# Fitting a helical minibinder to the fructosamine kinase FrlD

A tryptophan in a loop is the landmark of this site on the target, the fructosamine kinase FrlD from the Terrabacteria group. The site also takes in several strand residues and a pair of loop lysines. A 65-residue minibinder meets it with two helices and the loop between them. All structures and binding effects described here are computed, and however reasonable they look, none has been measured.

Target sequence: MKIAGIGDNVIDRYMNMGIMFPGGNAVNVAAHAALLGAEAAYVGSIGADREGKILKNALESLGVDLSQCIFDPEATTKKCDVNVIDGERHYIGCDLGTKWAHTMTIRTEDVEYLKTFDVIHTSCNAKLHEDVYKLKDLTGMVTFDFSVKDKYRTEEFLNMTCPYLELGQFSCDHMEEPEIQELLKKVYAHGCKNVIATMGGRGQIFYNGSEFIKGKVYFVEPVDTMGAGDSYLAALIVSLLKKGWKKGVVLQADVIKAAMDDAAHYSSDNCLREGGFGFKNQIEE

Starting binder sequence: MTREELIERLERLAEEWENLRAQVRDVHEYADGPEDAKIQRAYLFRKMAEVDEKYEETEAELDAL

Backbone model:
């Protein structure tokens, strides 16, 4: 199975601990797909600074293919500063690096490269929403992380993205179940074939267009919850692919529930690791 | 450090400062609302102050040659 993440990348700096880790939604999904035994690729722009080299080396050590990345010698890496306390992330601020005004696009050569992939994953943070339509004729399935943000839940945004998606993920910790079910039905009605909401400790709700399937959380004492949603999503995708998920297939409730269970276990285990997928580095050399 | 290395460092610090300033200028384009914009602006001004300090230190080293 071949899985690609396309989007932005970041180095997460744990200021209270003096350490940092590679990250970003697309990077995390590609890294976890590789750890789960998939043939993984990452497509994005990698900075020329120390942080960019850290990210590049981490992905290469996992066997993630970077051959479609842009290596801009003038770019610096986005750096997000957090404090991590009792496994929980506390946001400080983010330096977007150079080229923050450059909007990433899906290039013609990206579409050609992605033709053999089973899943192409991106997120709202990648700012690729106007380009997702370019993937419509591929045999691969498109997955999209909409995050928690209201600005990516508007009718306009859903109309632009959902017709081209086989799976959409929403972070819904702040919402009650009736509101979540209304959201999932709406997203499905806009054309997204499968929709999942994550609710942190309350589990997950999956909508396949017919049924709502609830998933569980398996408690661990977390070391670090950075990227927990991304590790869950990567494991869900891998599990669904192993269970016969392909474009045009209608996922059955028992298959969905089993795949959500696999993903919940993987995500819980990943919370025992530092960083989104490891690769600890010192902020100071 | 050589004079040439110190001059290059000053140039990199000035470029970093201008990049941070551009991020402040455009914060409303990328922030997640007014409260996030306020947090992000304060963070960026703090980073710019750190760059200013490094710039002054580098100037002092250059003047000492």
């Amino acid at each position: 199975m071949k899985i690609a993440g396309i989007g932005d990348n970041v180095i997460d700096r744990y200021m209270n601990m003096g350490i940092m880790f590679p990250g970003g939604n697309a990077v995390n999904v590609a890294a976890h797909a590789a750890l789960l035994g998939a043939e993984a690729a990452y497509v994005g722009s990698i900075g020329a600074d120390r942080e960019g080299k850290i990210l590049k080396n981490a992905l290469e050590s996992l066997g993630v293919d970077l051959s479609q990345c842009i290596f801009d010698p003038e770019a610096t890496t986005k750096k997000c500063d957090v404090n991590v306390i009792d496994g929980e992330r506390h946001y400080i601020g983010c330096d977007l690096g150079t080229k923050w005004a450059h909007t990433m696009t899906i290039r013609t050569e990206d579409v050609e490269y992605l033709k053999t992939f089973d899943v192409i994953h991106t997120s709202c943070n990648a700012k690729l929403h106007e380009d997702v339509y370019k993937l419509k004729d591929l045999t691969g399935m498109v997955t999209f992380d909409f995050s928690v943000k209201d600005k990516y839940r508007t009718e306009e945004f859903l109309n632009m993205t959902c017709p081209y998606l086989e799976l959409g993920q929403f972070s819904c910790d702040h919402m009650e179940e009736p509101e979540i079910q209304e959201l999932l039905k709406k997203v499905y009605a806009h054309g997204c074939k499968n929709v999942i909401a994550t609710m942190g400790g309350r589990g997950q709700i999956f909508y396949n267009g017919s049924e709502f399937i609830k998933g569980k959380v398996y408690f661990v004492e977390p070391v670090d919850t950075m990227g927990a949603g991304d590790s869950y999503l990567a494991a869900l995708i891998v599990s669904l692919l192993k269970k016969g998920w392909k474009k045009g297939v209608v996922l059955q409730a028992d298959v969905i529930k089993a795949a959500m269970d696999d993903a919940a276990h993987y995500s819980s285990d990943n919370c025992l690791r530092e960083g989104g997928f490891g690769f600890k580095n010192q902020i100071e050399e | 450090m050589t004079r040439e290395e110190l001059i290059e460092r000053l140039e990199r610090l000035a470029e970093e400062w201008e990049n941070l300033r551009a991020q402040v200028r455009d914060v409303h384009e990328y922030a997640d609302g007014p409260e996030d914009a306020k947090i992000q602006r304060a963070y960026l001004f703090r980073k710019m102050a750190e760059v200013d300090e490094k710039y002054e230190e580098t100037e002092a080293e250059l003047d000492a040659l």

Each variant is made from, and compared with, the running best, which at first is the starting binder.

## The tryptophan loop and its flanks

The first variant combines D26I and Q40Y. In binder helix 1, D26 rests against target W100. In helix 2, Q40 hydrogen-bonds to target Y91 and the backbone of C94. Given these edits, predicted binding drops. I26 still meets W100, but Y40 only grazes C94 and makes neither hydrogen bond. Those lost bonds are a plausible cause, though D26I may contribute.

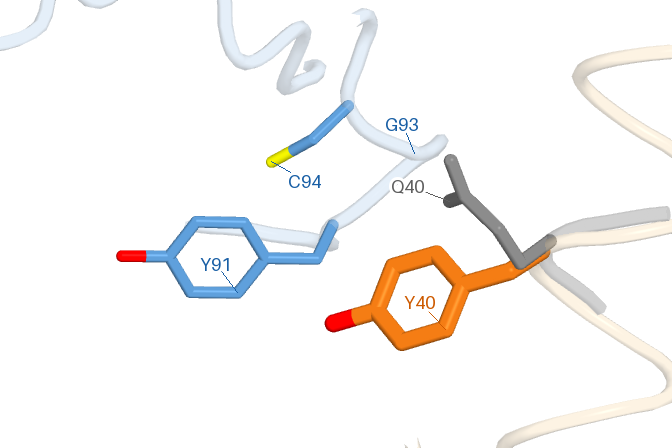
Q40Y beside target Y91, G93 and C94, with the old side chain gray, the new one orange and target residues blue. Each close-up shows one of several predicted models, with close polar atoms joined by dashes; the description keeps to bonds found in a majority of the models.

Consider N19S with D32A. Binder N19, in helix 1, hydrogen-bonds to the backbone of target G97, while D32, in the connecting loop, forms salt bridges with target K149 and K151. Predicted affinity is sharply lowered, and no reliable bound structure emerges. Alanine cannot pair with the lysines, which may explain the loss, but the two edits are not separated here.

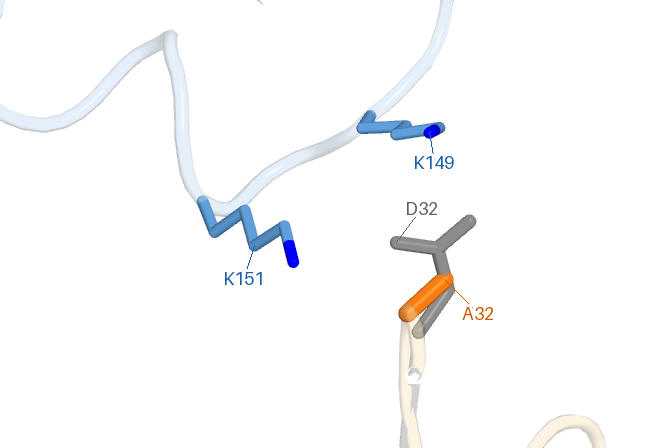
D32A near target K149 and K151, overlaid on the earlier pose.

D26T alone replaces the binder aspartate lying against target W100. With this edit, the binder's modelled hold loosens greatly, and its placement becomes uncertain. Threonine branches at its β-carbon, as does the isoleucine tried earlier, and that shape may sit poorly at this helical position.

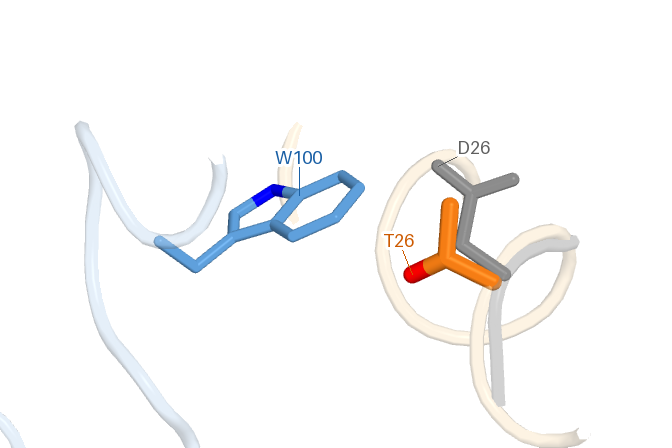
D26T beside target W100, overlaid on the earlier pose.

Next come L20A, A22L and A31G. In helix 1, L20 brushes target D95 and A22 sits against W100, while the binder loop's A31 lightly touches target K151. Predicted binding drops steeply, leaving no dependable structure to inspect. Leucine might crowd the tryptophan, or the two smaller residues might destabilize the binder.

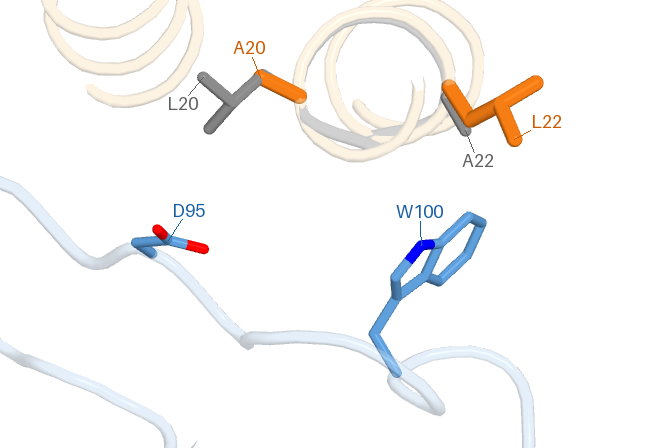
A22L and L20A near target D95 and W100, overlaid on the earlier pose.

## Helix 1 along target D95 to W100

Consider E16H, at a helix 1 glutamate with no steady target contact. Relative to the running best, predicted affinity is raised. H16 hydrogen-bonds to target D95, although binder Q40 loses its bond to Y91. The gain probably comes from placing a hydrogen-bond donor near an aspartate that glutamate would tend to repel. E16H is carried forward.

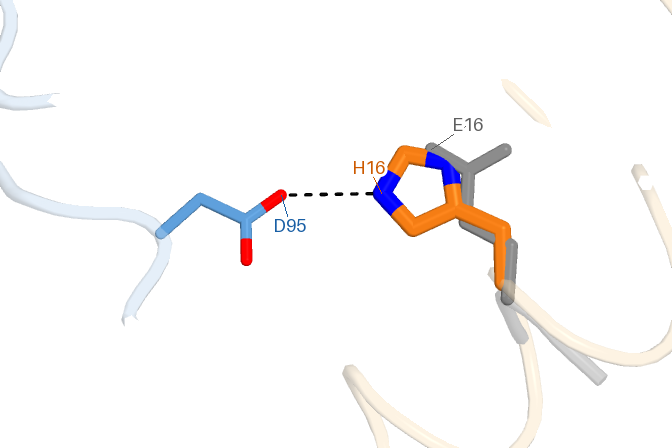
E16H beside target D95.

The next variant joins E18K, N19S and D26H in helix 1. E18 has no lasting partner on the target, N19 bonds to the G97 backbone and now touches T98, and D26 lies against W100. With these edits, the computed hold tightens, and all three are kept.

K18 makes no steady contact either, while S19 and H26 preserve their predecessors' interactions. Elsewhere, binder A22 settles back against W100 and Q40 regains its bond to Y91. Histidine's ring may suit the tryptophan better than a carboxylate does, but no single edit can take the credit. Since S19 is tolerated here, D32A becomes the likelier cause of the earlier loss.

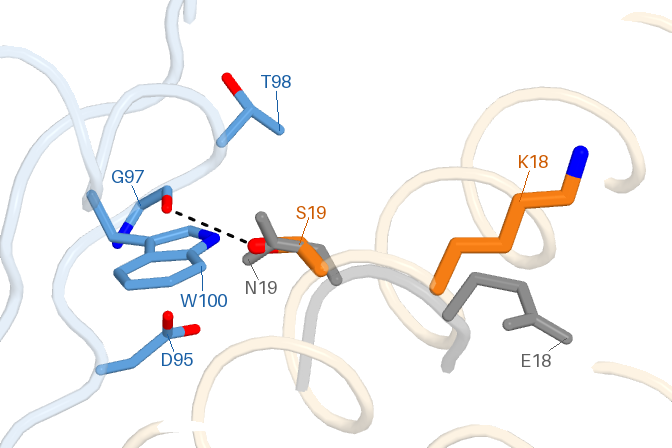
N19S and E18K with target D95, G97, T98 and W100.

H26I and Y30M replace two rings in helix 1. Both touch target W100, and Y30 also covers L96. Given this pair, predicted binding drops heavily, and the binder finds no convincing placement. Flat rings may fit this surface better than aliphatic chains, and position 26 again carries a β-branched residue.

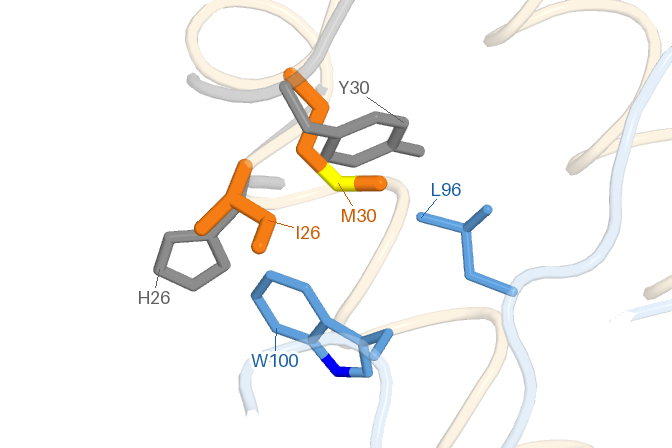
Y30M and H26I near target L96 and W100, overlaid on the earlier pose.

## The binder loop and helix 2

Consider D32E, D36L and L44Q. Binder D32 pairs with target K149 and K151, while D36 and L44, in helix 2, skim target Y91 and C94 respectively. Predicted affinity is greatly lowered, and the bound arrangement is unresolved. Glutamate keeps the charge, so its extra length may matter, though either helix edit could equally be responsible.

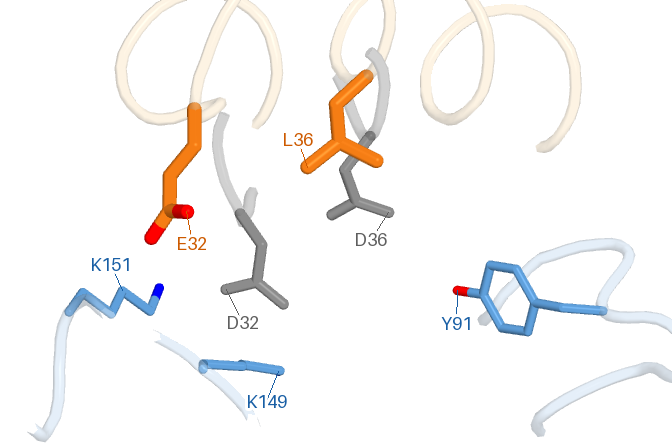
D32E and D36L near target Y91, K149 and K151, overlaid on the earlier pose.

I39W, Y43N and K47T alter the face of helix 2 that meets the target's strands. I39 leans on target Y91. Y43 hydrogen-bonds to target D81 and lies across it and I92, G93, C94 and D95. K47 forms a salt bridge with D81, close to the positive target R13. With these edits, the modelled hold loosens greatly, and no trustworthy complex results. Losing the broad tyrosine contact is one likely reason.

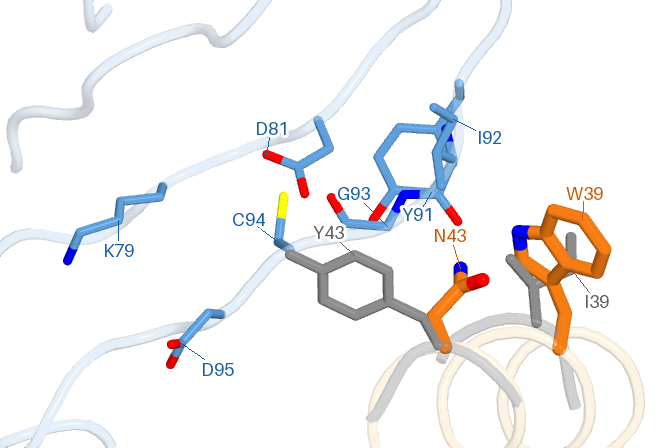
Y43N and I39W near target K79, D81 and Y91 to D95, overlaid on the earlier pose.

Y43E changes only that binder tyrosine, which spans target D81 and I92 to D95. Predicted binding again drops steeply, with no well-defined placement, and this time the loss belongs to one position. Glutamate presumably cannot cover the strand as a ring does, and it would bring negative charge near two aspartates.

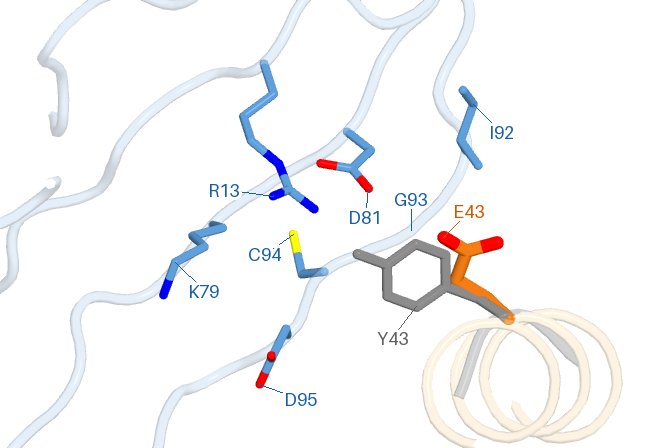
Y43E near target R13, K79, D81 and I92 to D95, overlaid on the earlier pose.

Consider L20F, Y43F and K47R. Binder L20 now rests on target D95, while Y43 and K47 both make polar contacts with D81. Predicted affinity is lowered, though less severely than with Y43E. F20 still touches D95 and F43 retains the tyrosine's packing, but the hydrogen bond and salt bridge to D81 disappear. R47 remains near target R13, and binder H16 loses its bond to D95. A ring at 43 seems to preserve the docking, while the lost polar contacts probably account for the decline.

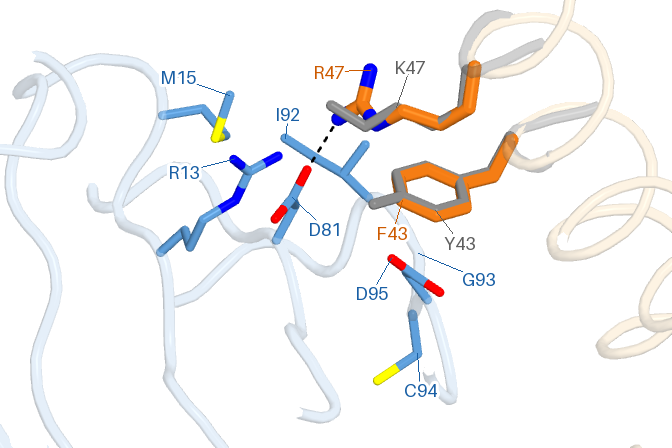
Y43F and K47R with target R13, M15, D81 and I92 to D95.

## Both helices, from strand to loop

S19D, A22I and Q40F span both helices. S19 bonds to the backbone of target G97 and touches T98, A22 meets W100, and Q40 bonds to Y91 and the C94 backbone. With these edits, the expected hold loosens greatly, and the new contacts cannot be assigned reliably. Phenylalanine cannot reproduce glutamine's hydrogen bonds, recalling Q40Y, although the helix 1 edits may also hurt.

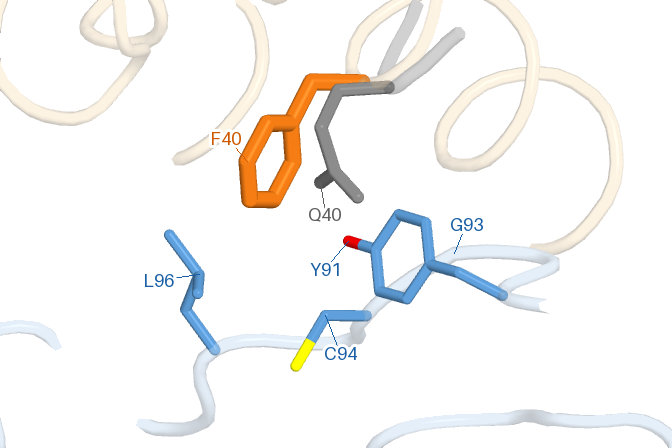
Q40F with target Y91, G93, C94 and L96.

A22D and V24L both lie in helix 1, where A22 touches target W100 and V24 has no steady target contact. Given these edits, predicted binding rises, and both are carried forward. D22 keeps the packing against W100 and adds a hydrogen bond, presumably to the indole NH. L24 remains without a steady partner. Binder S19 loses its bond to G97, and Q40 its bond to Y91. The new tryptophan bond plausibly outweighs these losses, though leucine may also help by stabilizing the helix.

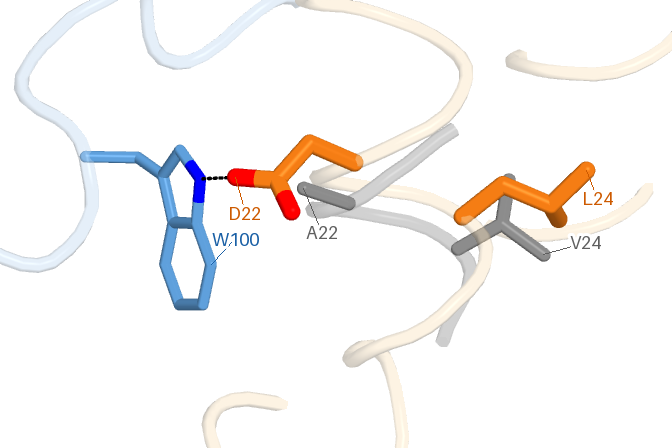
A22D and V24L with target W100.

Consider S19A, Y43R and K54L. Binder S19 touches target T98, Y43 covers the strand and bonds to D81, and K54, in helix 2, has no regular target contact. Predicted affinity is sharply lowered, and no credible bound structure appears. Although arginine could in principle pair with D81, removal of the ring is the leading suspect, in keeping with the other variants at 43.

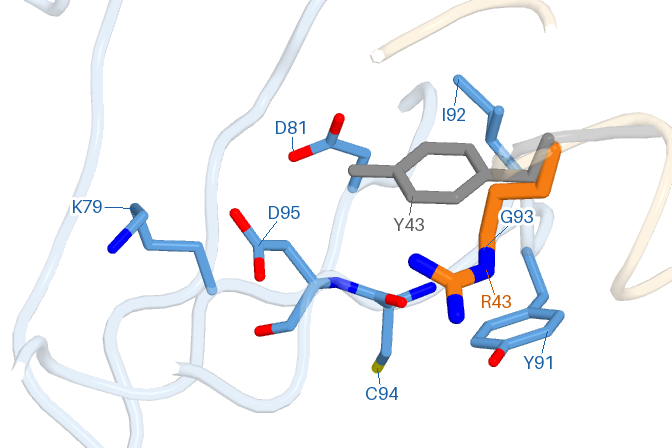
Y43R near target K79, D81 and Y91 to D95, overlaid on the earlier pose.

## The whole interface

The best design overall carries E16H, E18K, N19S, A22D, V24L and D26H. It is predicted to bind far better than the starting binder, and its interface is modelled with confidence.

Final binder sequence: MTREELIERLERLAEHWKSLRDQLRHVHEYADGPEDAKIQRAYLFRKMAEVDEKYEETEAELDAL

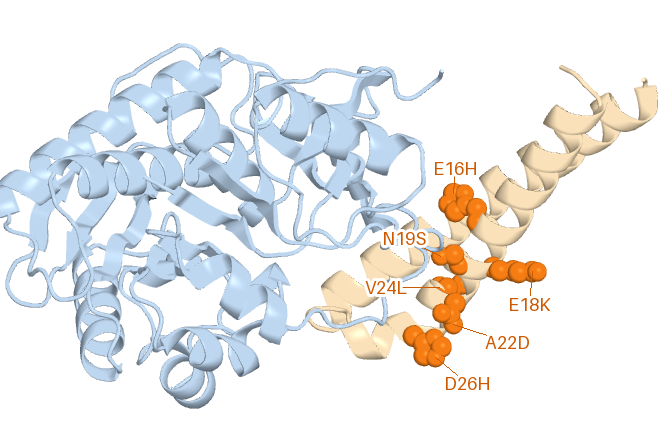
The whole final complex, with the target pale blue, the binder pale orange and side chains that differ from the start as orange spheres.

Against the target's strands, the predictions favor tyrosine at binder position 43, its ring covering I92 to D95 and its hydroxyl reaching D81. Around it, lysine at 47 pairs with D81, glutamine at 40 bonds to the C94 backbone, and isoleucine at 39 meets Y91. In the binder loop, they favor aspartate at 32 facing target K149 and K151.

Along helix 1, they favor a hydrogen-bond donor such as histidine at 16 for target D95, and an acceptor such as aspartate at 22 for W100, with rings at 26 and 30 against that tryptophan. Binder S19 and L20 add contacts with T98 and D95. Binder Q23 bonds to D95 and the L96 backbone, but is never edited, so its importance is untested.

The predictions argue most directly against glutamate at 43 and threonine at 26. Less certainly, because the evidence comes from combined edits, they discourage other replacements of Y43, larger hydrophobic residues at 22, isoleucine at 26, aromatic residues at 40 and changes to D32.